Designing a minibinder against a Rhodobacterales glycosyl transferase

The target is a glycosyl transferase from Rhodobacterales, possibly just one domain of it. Its site consists of a strand near the N-terminus, a neighbouring helix and nearby loops. All structures and binding effects described here are computed, and none is measured.

Target sequence: MPKIAYILLCHEDPDAIIEQAQYLTQSGDYIAIHFDKRSSDSAYRKIRSALVGMPNAALCQKRVKCAWGGWSLVQATLNTLRTGLAAFPSAVFHA

Starting binder, 91 residues: MKKAKVYKEGKNLIFEVEISKKKNRRKKLKKIVKFLREVAEVEGMVVVVIDQNPSKDKDYITIESSFEVKNKEDEEKIEKIMKKMIKELKD

Co-folded model of the target and the binder:
Amino acid sequence: MPKIAYILLCHEDPDAIIEQAQYLTQSGDYIAIHFDKRSSDSAYRKIRSALVGMPNAALCQKRVKCAWGGWSLVQATLNTLRTGLAAFPSAVFHA
Amino acid sequence: MKKAKVYKEGKNLIFEVEISKKKNRRKKLKKIVKFLREVAEVEGMVVVVIDQNPSKDKDYITIESSFEVKNKEDEEKIEKIMKKMIKELKD
């Protein structure tokens, strides 16, 4: 069955992020999440703990500080894509 | 300018849409997921970037995907799906 792989770039509201991850993966899709490096460490840990129970969700550990329209947003996307490639079946990302 | 676009860059169709963080976020996301699933049936797989770290306006979420289109028939199918999605997102 065809799948959707989500790359979520975010910086706040860990409860909403967790709820969104549950929603997007409930039908068998995949999500990899990047939480901005400048954001709260306690929020990051909350997200990490919640994702332990979600086999289709992965949290990017190599976080960057995302600036407006800059290289850092591209880097965040690439880091998160690599996290998904490492965590999920390669067929999900195979073109 | 509109909050939803489909356009072509080289061999890729680009989909970009902005939805409100507050009003009807879940309803609009559900619609977007439905249409992206239909695109995945044509393409075989879809990668979607959801950017909640937007540039200037923090009241919206940007959803973006790019699809390499292999033939004209698939391109037309995907464009039709995306035009319908854009119309339904205005409701």

The binder's third strand pairs with target residues A5 to L9, while its first helix lies against target E19, Q20 and Y23. Every swap changes a binder residue, and each mutant is made from and compared with the incumbent, the best design so far.

1. Problem: What do V46→G, Q52→N and P54→Y do? Solution: The mutant underperforms in silico. In the loop before the third strand, G46 loses a backbone hydrogen bond to target K3. On the strand, the shorter N52 gives up target L8 and H11. Y54 gains packing on target C10, H11, D36 and C66, apparently without compensating.

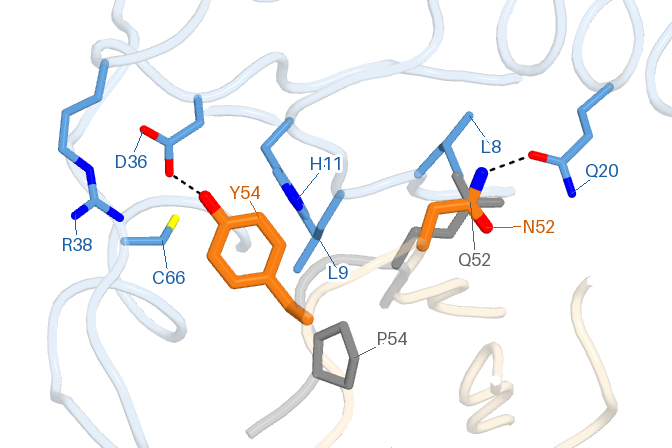
Q52→N and P54→Y near target L8, L9, H11 and C66, with old side chains gray, new ones orange and target residues blue. Here and below, any dashes link polar atoms that lie close in one sampled model; only those that persist from model to model count as bonds in the text.

2. Problem: How do M45→L, N53→D and L89→I fare? Solution: Together they underperform in silico. Loop residue L45 keeps target V92 and F93 and adds A95, while I89, in the second helix, makes no steady contact. D53 trades target L9 and C10 for W68, a possible cost in this setting.

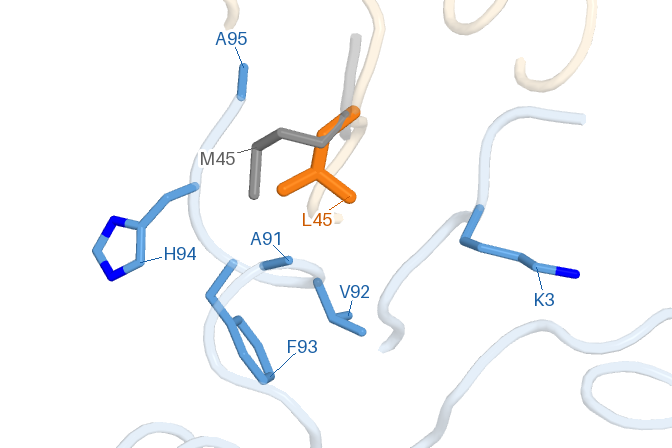
M45→L beside target V92, F93 and A95.

3. Problem: What follows from L36→I, V46→Q and V48→K? Solution: The mutant badly underperforms in silico. No reliable binding arrangement emerges. Position 36, in the first helix, only grazed target I4, but V46 and V48 made backbone bonds to the target, and V48 packed on its I4 and Y6. A charged lysine plausibly suits that nonpolar spot poorly.

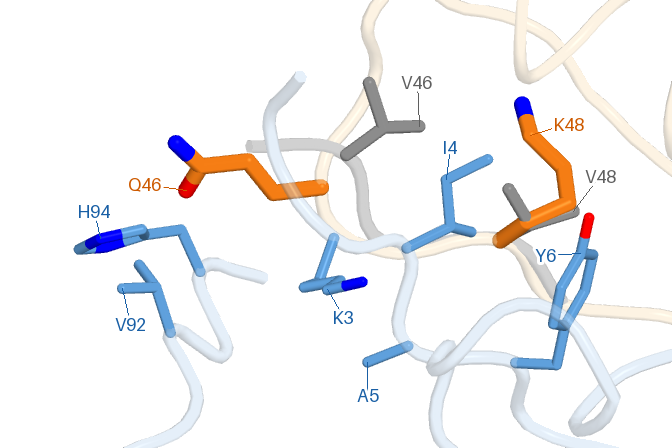
V48→K and V46→Q near target K3, I4, A5 and Y6.

4. Problem: What happens with V33→F and V46→G? Solution: This pair outperforms in silico and becomes the incumbent. In the first helix, V33 hardly reached the target, whereas the larger F33 packs on target Q20 and L24, probably filling spare room. Binder R25 exchanges its bond to target Q20 for a salt bridge with D13. G46 again loses target K3, so phenylalanine is the likelier contributor, though neither swap is tested alone.

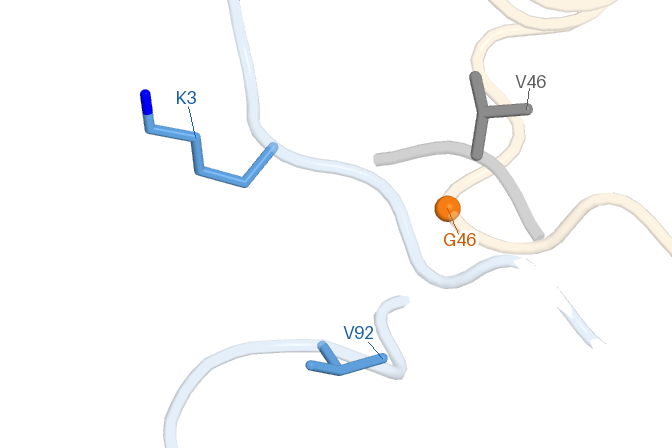
V46→G near target K3 and V92.

5. Problem: How do Q52→N and P54→Y behave alongside I63→V? Solution: In silico, they underperform by a wide margin. The binder shifts, N52 loses target L8 and Q20, and Y54 leaves target H11 and E12 for W68. Position 63 makes no steady contact. Both mutants carrying N52 and Y54 lose, suggesting that this pair fits the strand's end poorly.

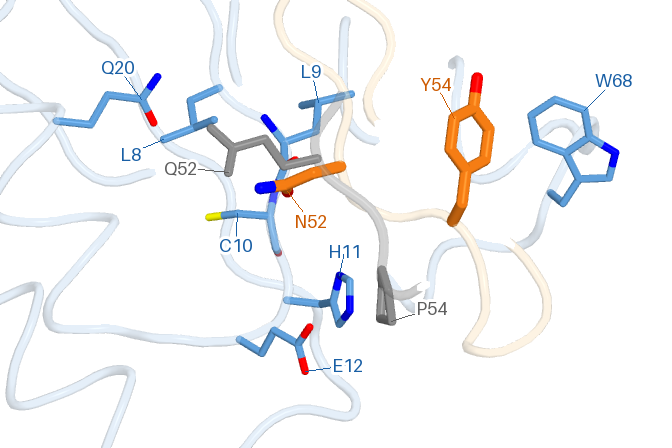
Q52→N and P54→Y among target L8, H11, E12, Q20 and W68.

6. Problem: What comes of E41→L, D51→H and E64→K? Solution: The mutant outperforms in silico, and all three swaps carry forward. L41, in the first helix, moves from target M1 to P2. On the third strand, D51 touched only target L9, while the H51 ring also reaches W68 and L73. K64, on the fourth strand, now packs on target W68 too. Covering this hydrophobic patch may help, as may shedding three negative charges near a partly acidic site.

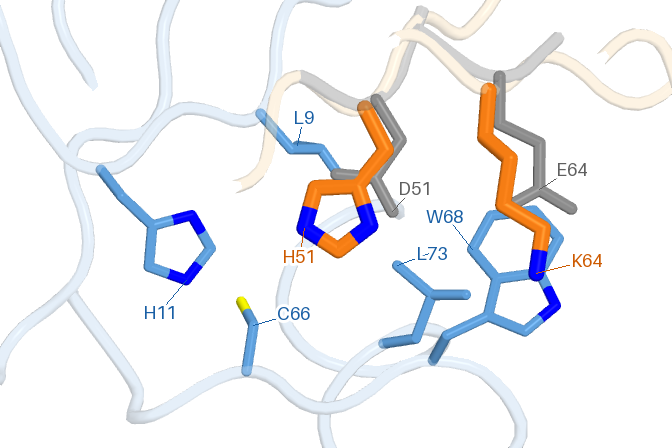
D51→H and E64→K with target L9, W68 and L73.

7. Problem: Where do R26→K, F33→A and H51→Q lead? Solution: The result underperforms in silico. K26, in the first helix, loses the salt bridge to target E19. A33 gives up target Y6 and Q20, and Q51 gives up target L9 and W68. Removing two rings probably leaves the interface less well filled.

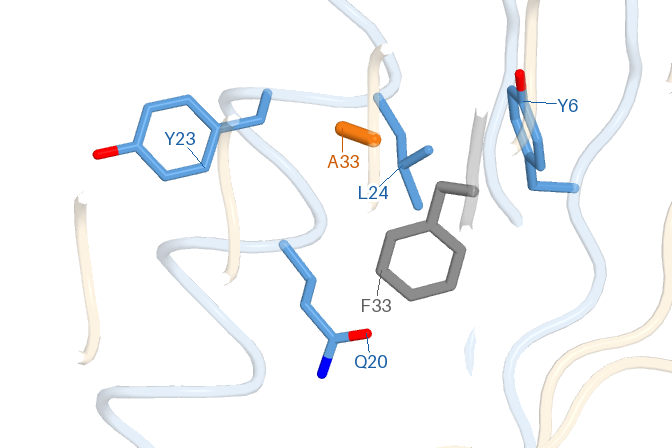
F33→A facing target Y6, Q20, Y23 and L24.

8. Problem: What is the effect of L41→M, N53→D and K64→R? Solution: The trio outperforms in silico and is the new incumbent. M41 only brushes target P2 and I4, D53 keeps a hydrogen bond to target H11, and R64 stays on target W68. These contacts explain little, but new hydrogen bonds from binder H51 to target H11 and binder Q52 to target Q20 may contribute. D53 also appeared in a losing mutant, so its value is uncertain.

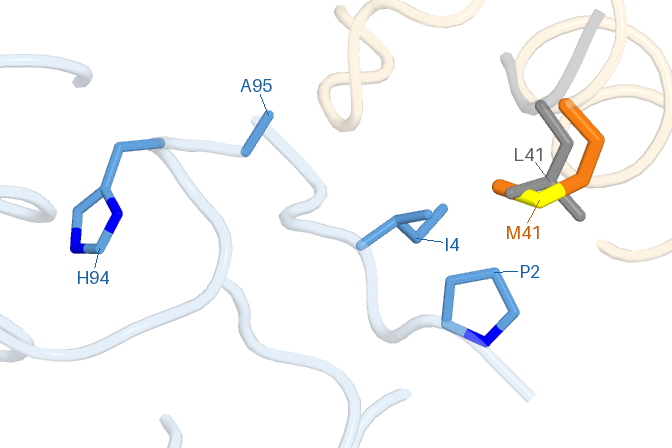
L41→M near target P2 and I4.

9. Problem: How do K21→R, R25→N and G46→P compare? Solution: They underperform the incumbent in silico. Loop residue R21 keeps a salt bridge to target E12 but not D13, and the short, neutral N25 loses D13 as well. P46 retains the backbone bond to target A5 and adds V92. Leaving the acidic D13 unpaired is a likely cost.

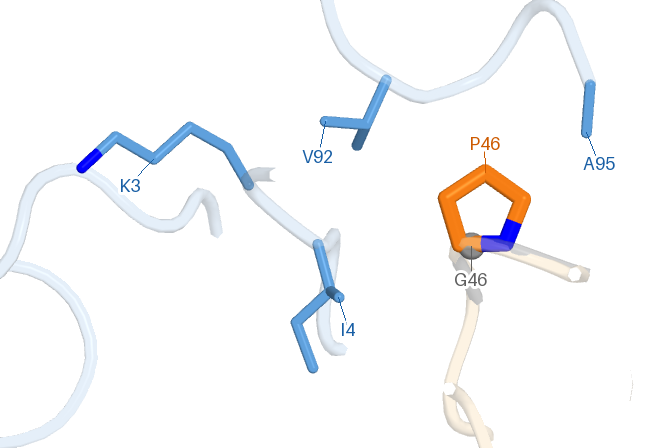
G46→P near target K3, I4 and V92.

10. Problem: What do F33→T and I50→Y bring? Solution: This mutant underperforms heavily in silico. The small, polar T33 keeps target L24 but loses Q20 and Y23. On the third strand, Y50 preserves isoleucine's contacts and adds target L24 and a hydrogen bond to Q20. The missing phenylalanine is the stronger suspect.

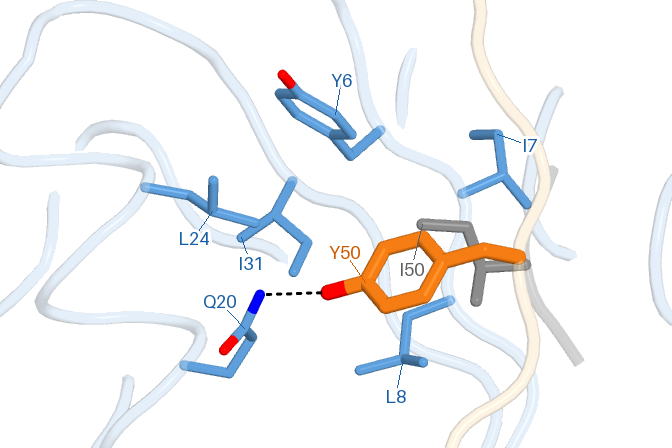
I50→Y among target Y6, L8, Q20 and L24.

11. Problem: What changes with Y7→F, R25→Y and V49→A? Solution: In silico, the mutant underperforms. F7, on the first strand, loses a faint touch on target W68. Uncharged Y25 cannot form a salt bridge with target D13, although binder R26 picks one up. A49 loses target T77 and scarcely reaches I7, which probably loosens packing along the paired strands.

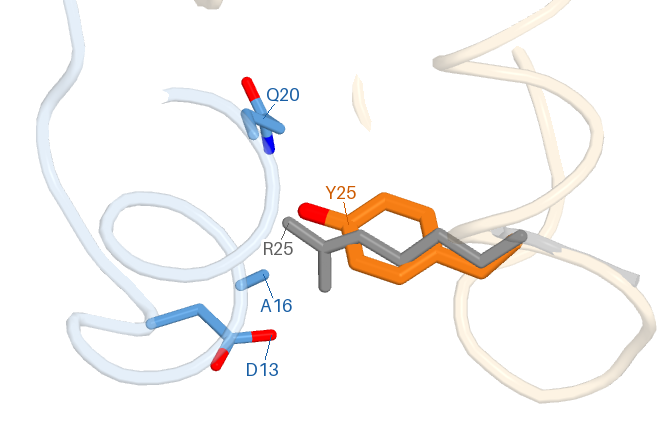
R25→Y near target D13 and A16.

12. Problem: How does the binder take R26→K, M41→L and G46→K? Solution: It underperforms in silico. L41 packs on target P2, and K46 keeps target A5 while adding A95. K26, however, again loses the bridge to target E19. Arginine's longer reach and broader charged group may suit that glutamate better.

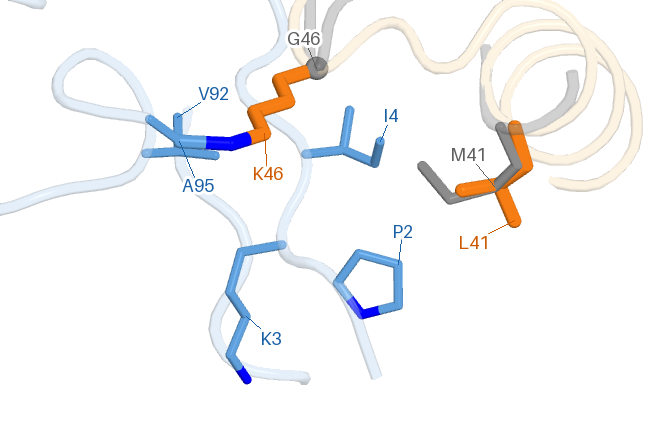
G46→K and M41→L near target P2, I4 and A95.

13. Problem: What results from I14→V, R25→K and Q52→H? Solution: The combination underperforms in silico. On the second strand, the smaller V14 no longer reaches target W68. K25 still bridges to target D13 but stops packing on it. H52 gains target C10 and H11 and loses the bond to Q20. Any of these losses could matter.

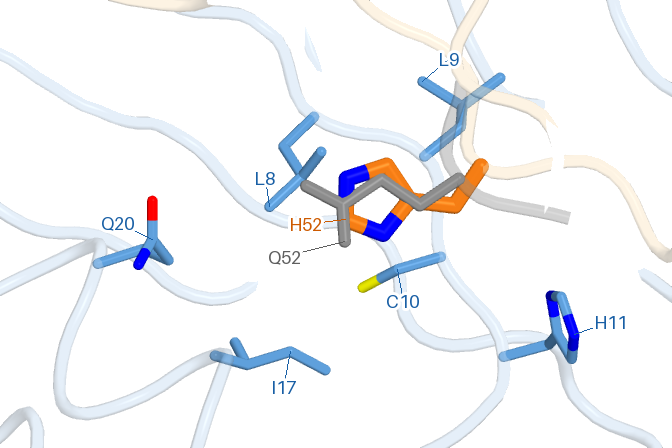
Q52→H among target L8, C10, H11 and Q20.

14. Problem: What about K21→Y, I50→Y and Q52→Y? Solution: The mutant roughly ties in silico, and the incumbent stays. Y21 replaces salt bridges to target E12 and D13 with a hydrogen bond and packing on D13. Y50 again adds target Q20 and L24, while Y52 leaves L8 to spread over target D13, A16, I17 and Q20. Aromatic packing may offset the lost charge pairs. Y50 is tolerated here, supporting the suspicion about T33 in mutant 10.

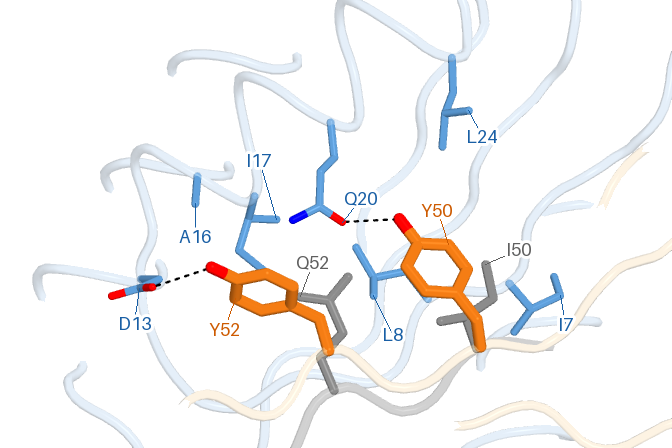
Q52→Y and I50→Y beside target D13, A16, I17, Q20 and L24.

15. Problem: What do R37→N, V49→F and D53→Q produce? Solution: The design underperforms sharply in silico. The binder sits differently. In the first helix, R37 bonded to target P2, packed on I4 and bridged to D29, whereas N37 only bonds to target Y6. F49 adds target L81, and Q53 loses the bond to target H11. Losing the arginine anchor or crowding the strand could explain the shift.

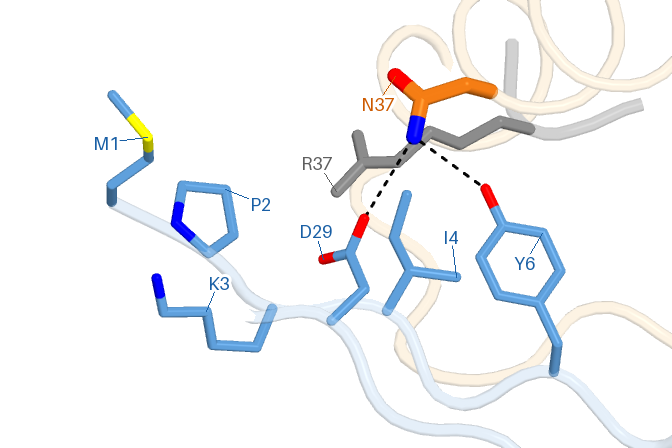
R37→N near target P2, I4, Y6 and D29.

16. Problem: How do R25→K and G46→S perform? Solution: The two underperform in silico. S46 keeps the bond to target A5 and adds H94. K25 again bridges to target D13 without packing on it, and binder K21 loses its own bridge there. Arginine's flat charged group may hold this region together better.

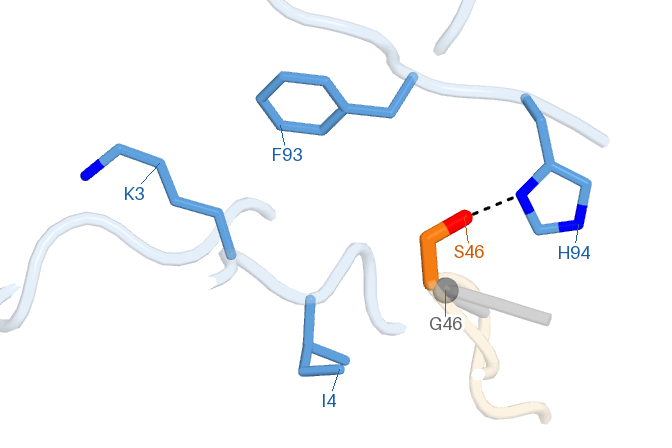
G46→S near target K3, F93 and H94.

17. Problem: What happens after P54→H and R64→L? Solution: The mutant underperforms in silico. H54 stays on target E12 and makes a backbone bond to H11. The shorter L64 loses target W68, as does binder I14, while binder K21 loses both salt bridges. Reach may count for more than hydrophobicity at position 64.

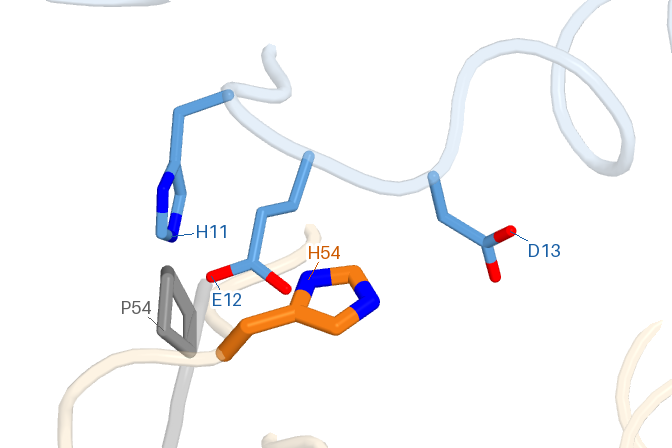
P54→H beside target H11, E12 and D13.

Mutant 8 is the best design overall. It far outperforms the start in silico and has a confidently predicted interface, carrying V33→F, E41→M, V46→G, D51→H, N53→D and E64→R.

Final binder: MKKAKVYKEGKNLIFEVEISKKKNRRKKLKKIFKFLREVAMVEGMGVVVIHQDPSKDKDYITIRSSFEVKNKEDEEKIEKIMKKMIKELKD

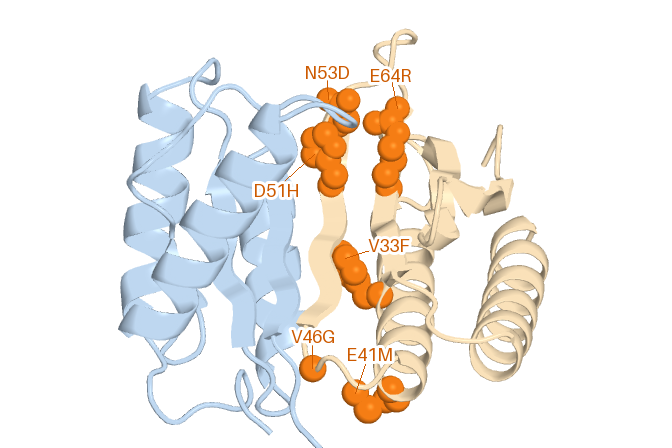
The final complex, with the target pale blue, the binder pale orange and side chains changed from the start as orange spheres.

What does this target want? Because swaps come in groups, individual preferences remain inferences. The predictions favor backbone pairing from binder positions 46, 48, 50 and 52 to target A5, I7 and L9, with hydrophobic side chains at 48 to 50. They favor a large aromatic at 33 against target Q20, Y23 and L24, and binder I14, H51 and R64 around target W68. Binder Q52 and D53 supply hydrogen bonds to target Q20 and H11.

Around the edge, the predictions favor arginines at binder positions 25, 26 and 37, facing target D13, E19 and D29 respectively, with binder K21 near target E12 and D13. They disfavor small residues at 33, a charge at 48, replacing those arginines even with lysine at 25 or 26, and combining N52 with Y54.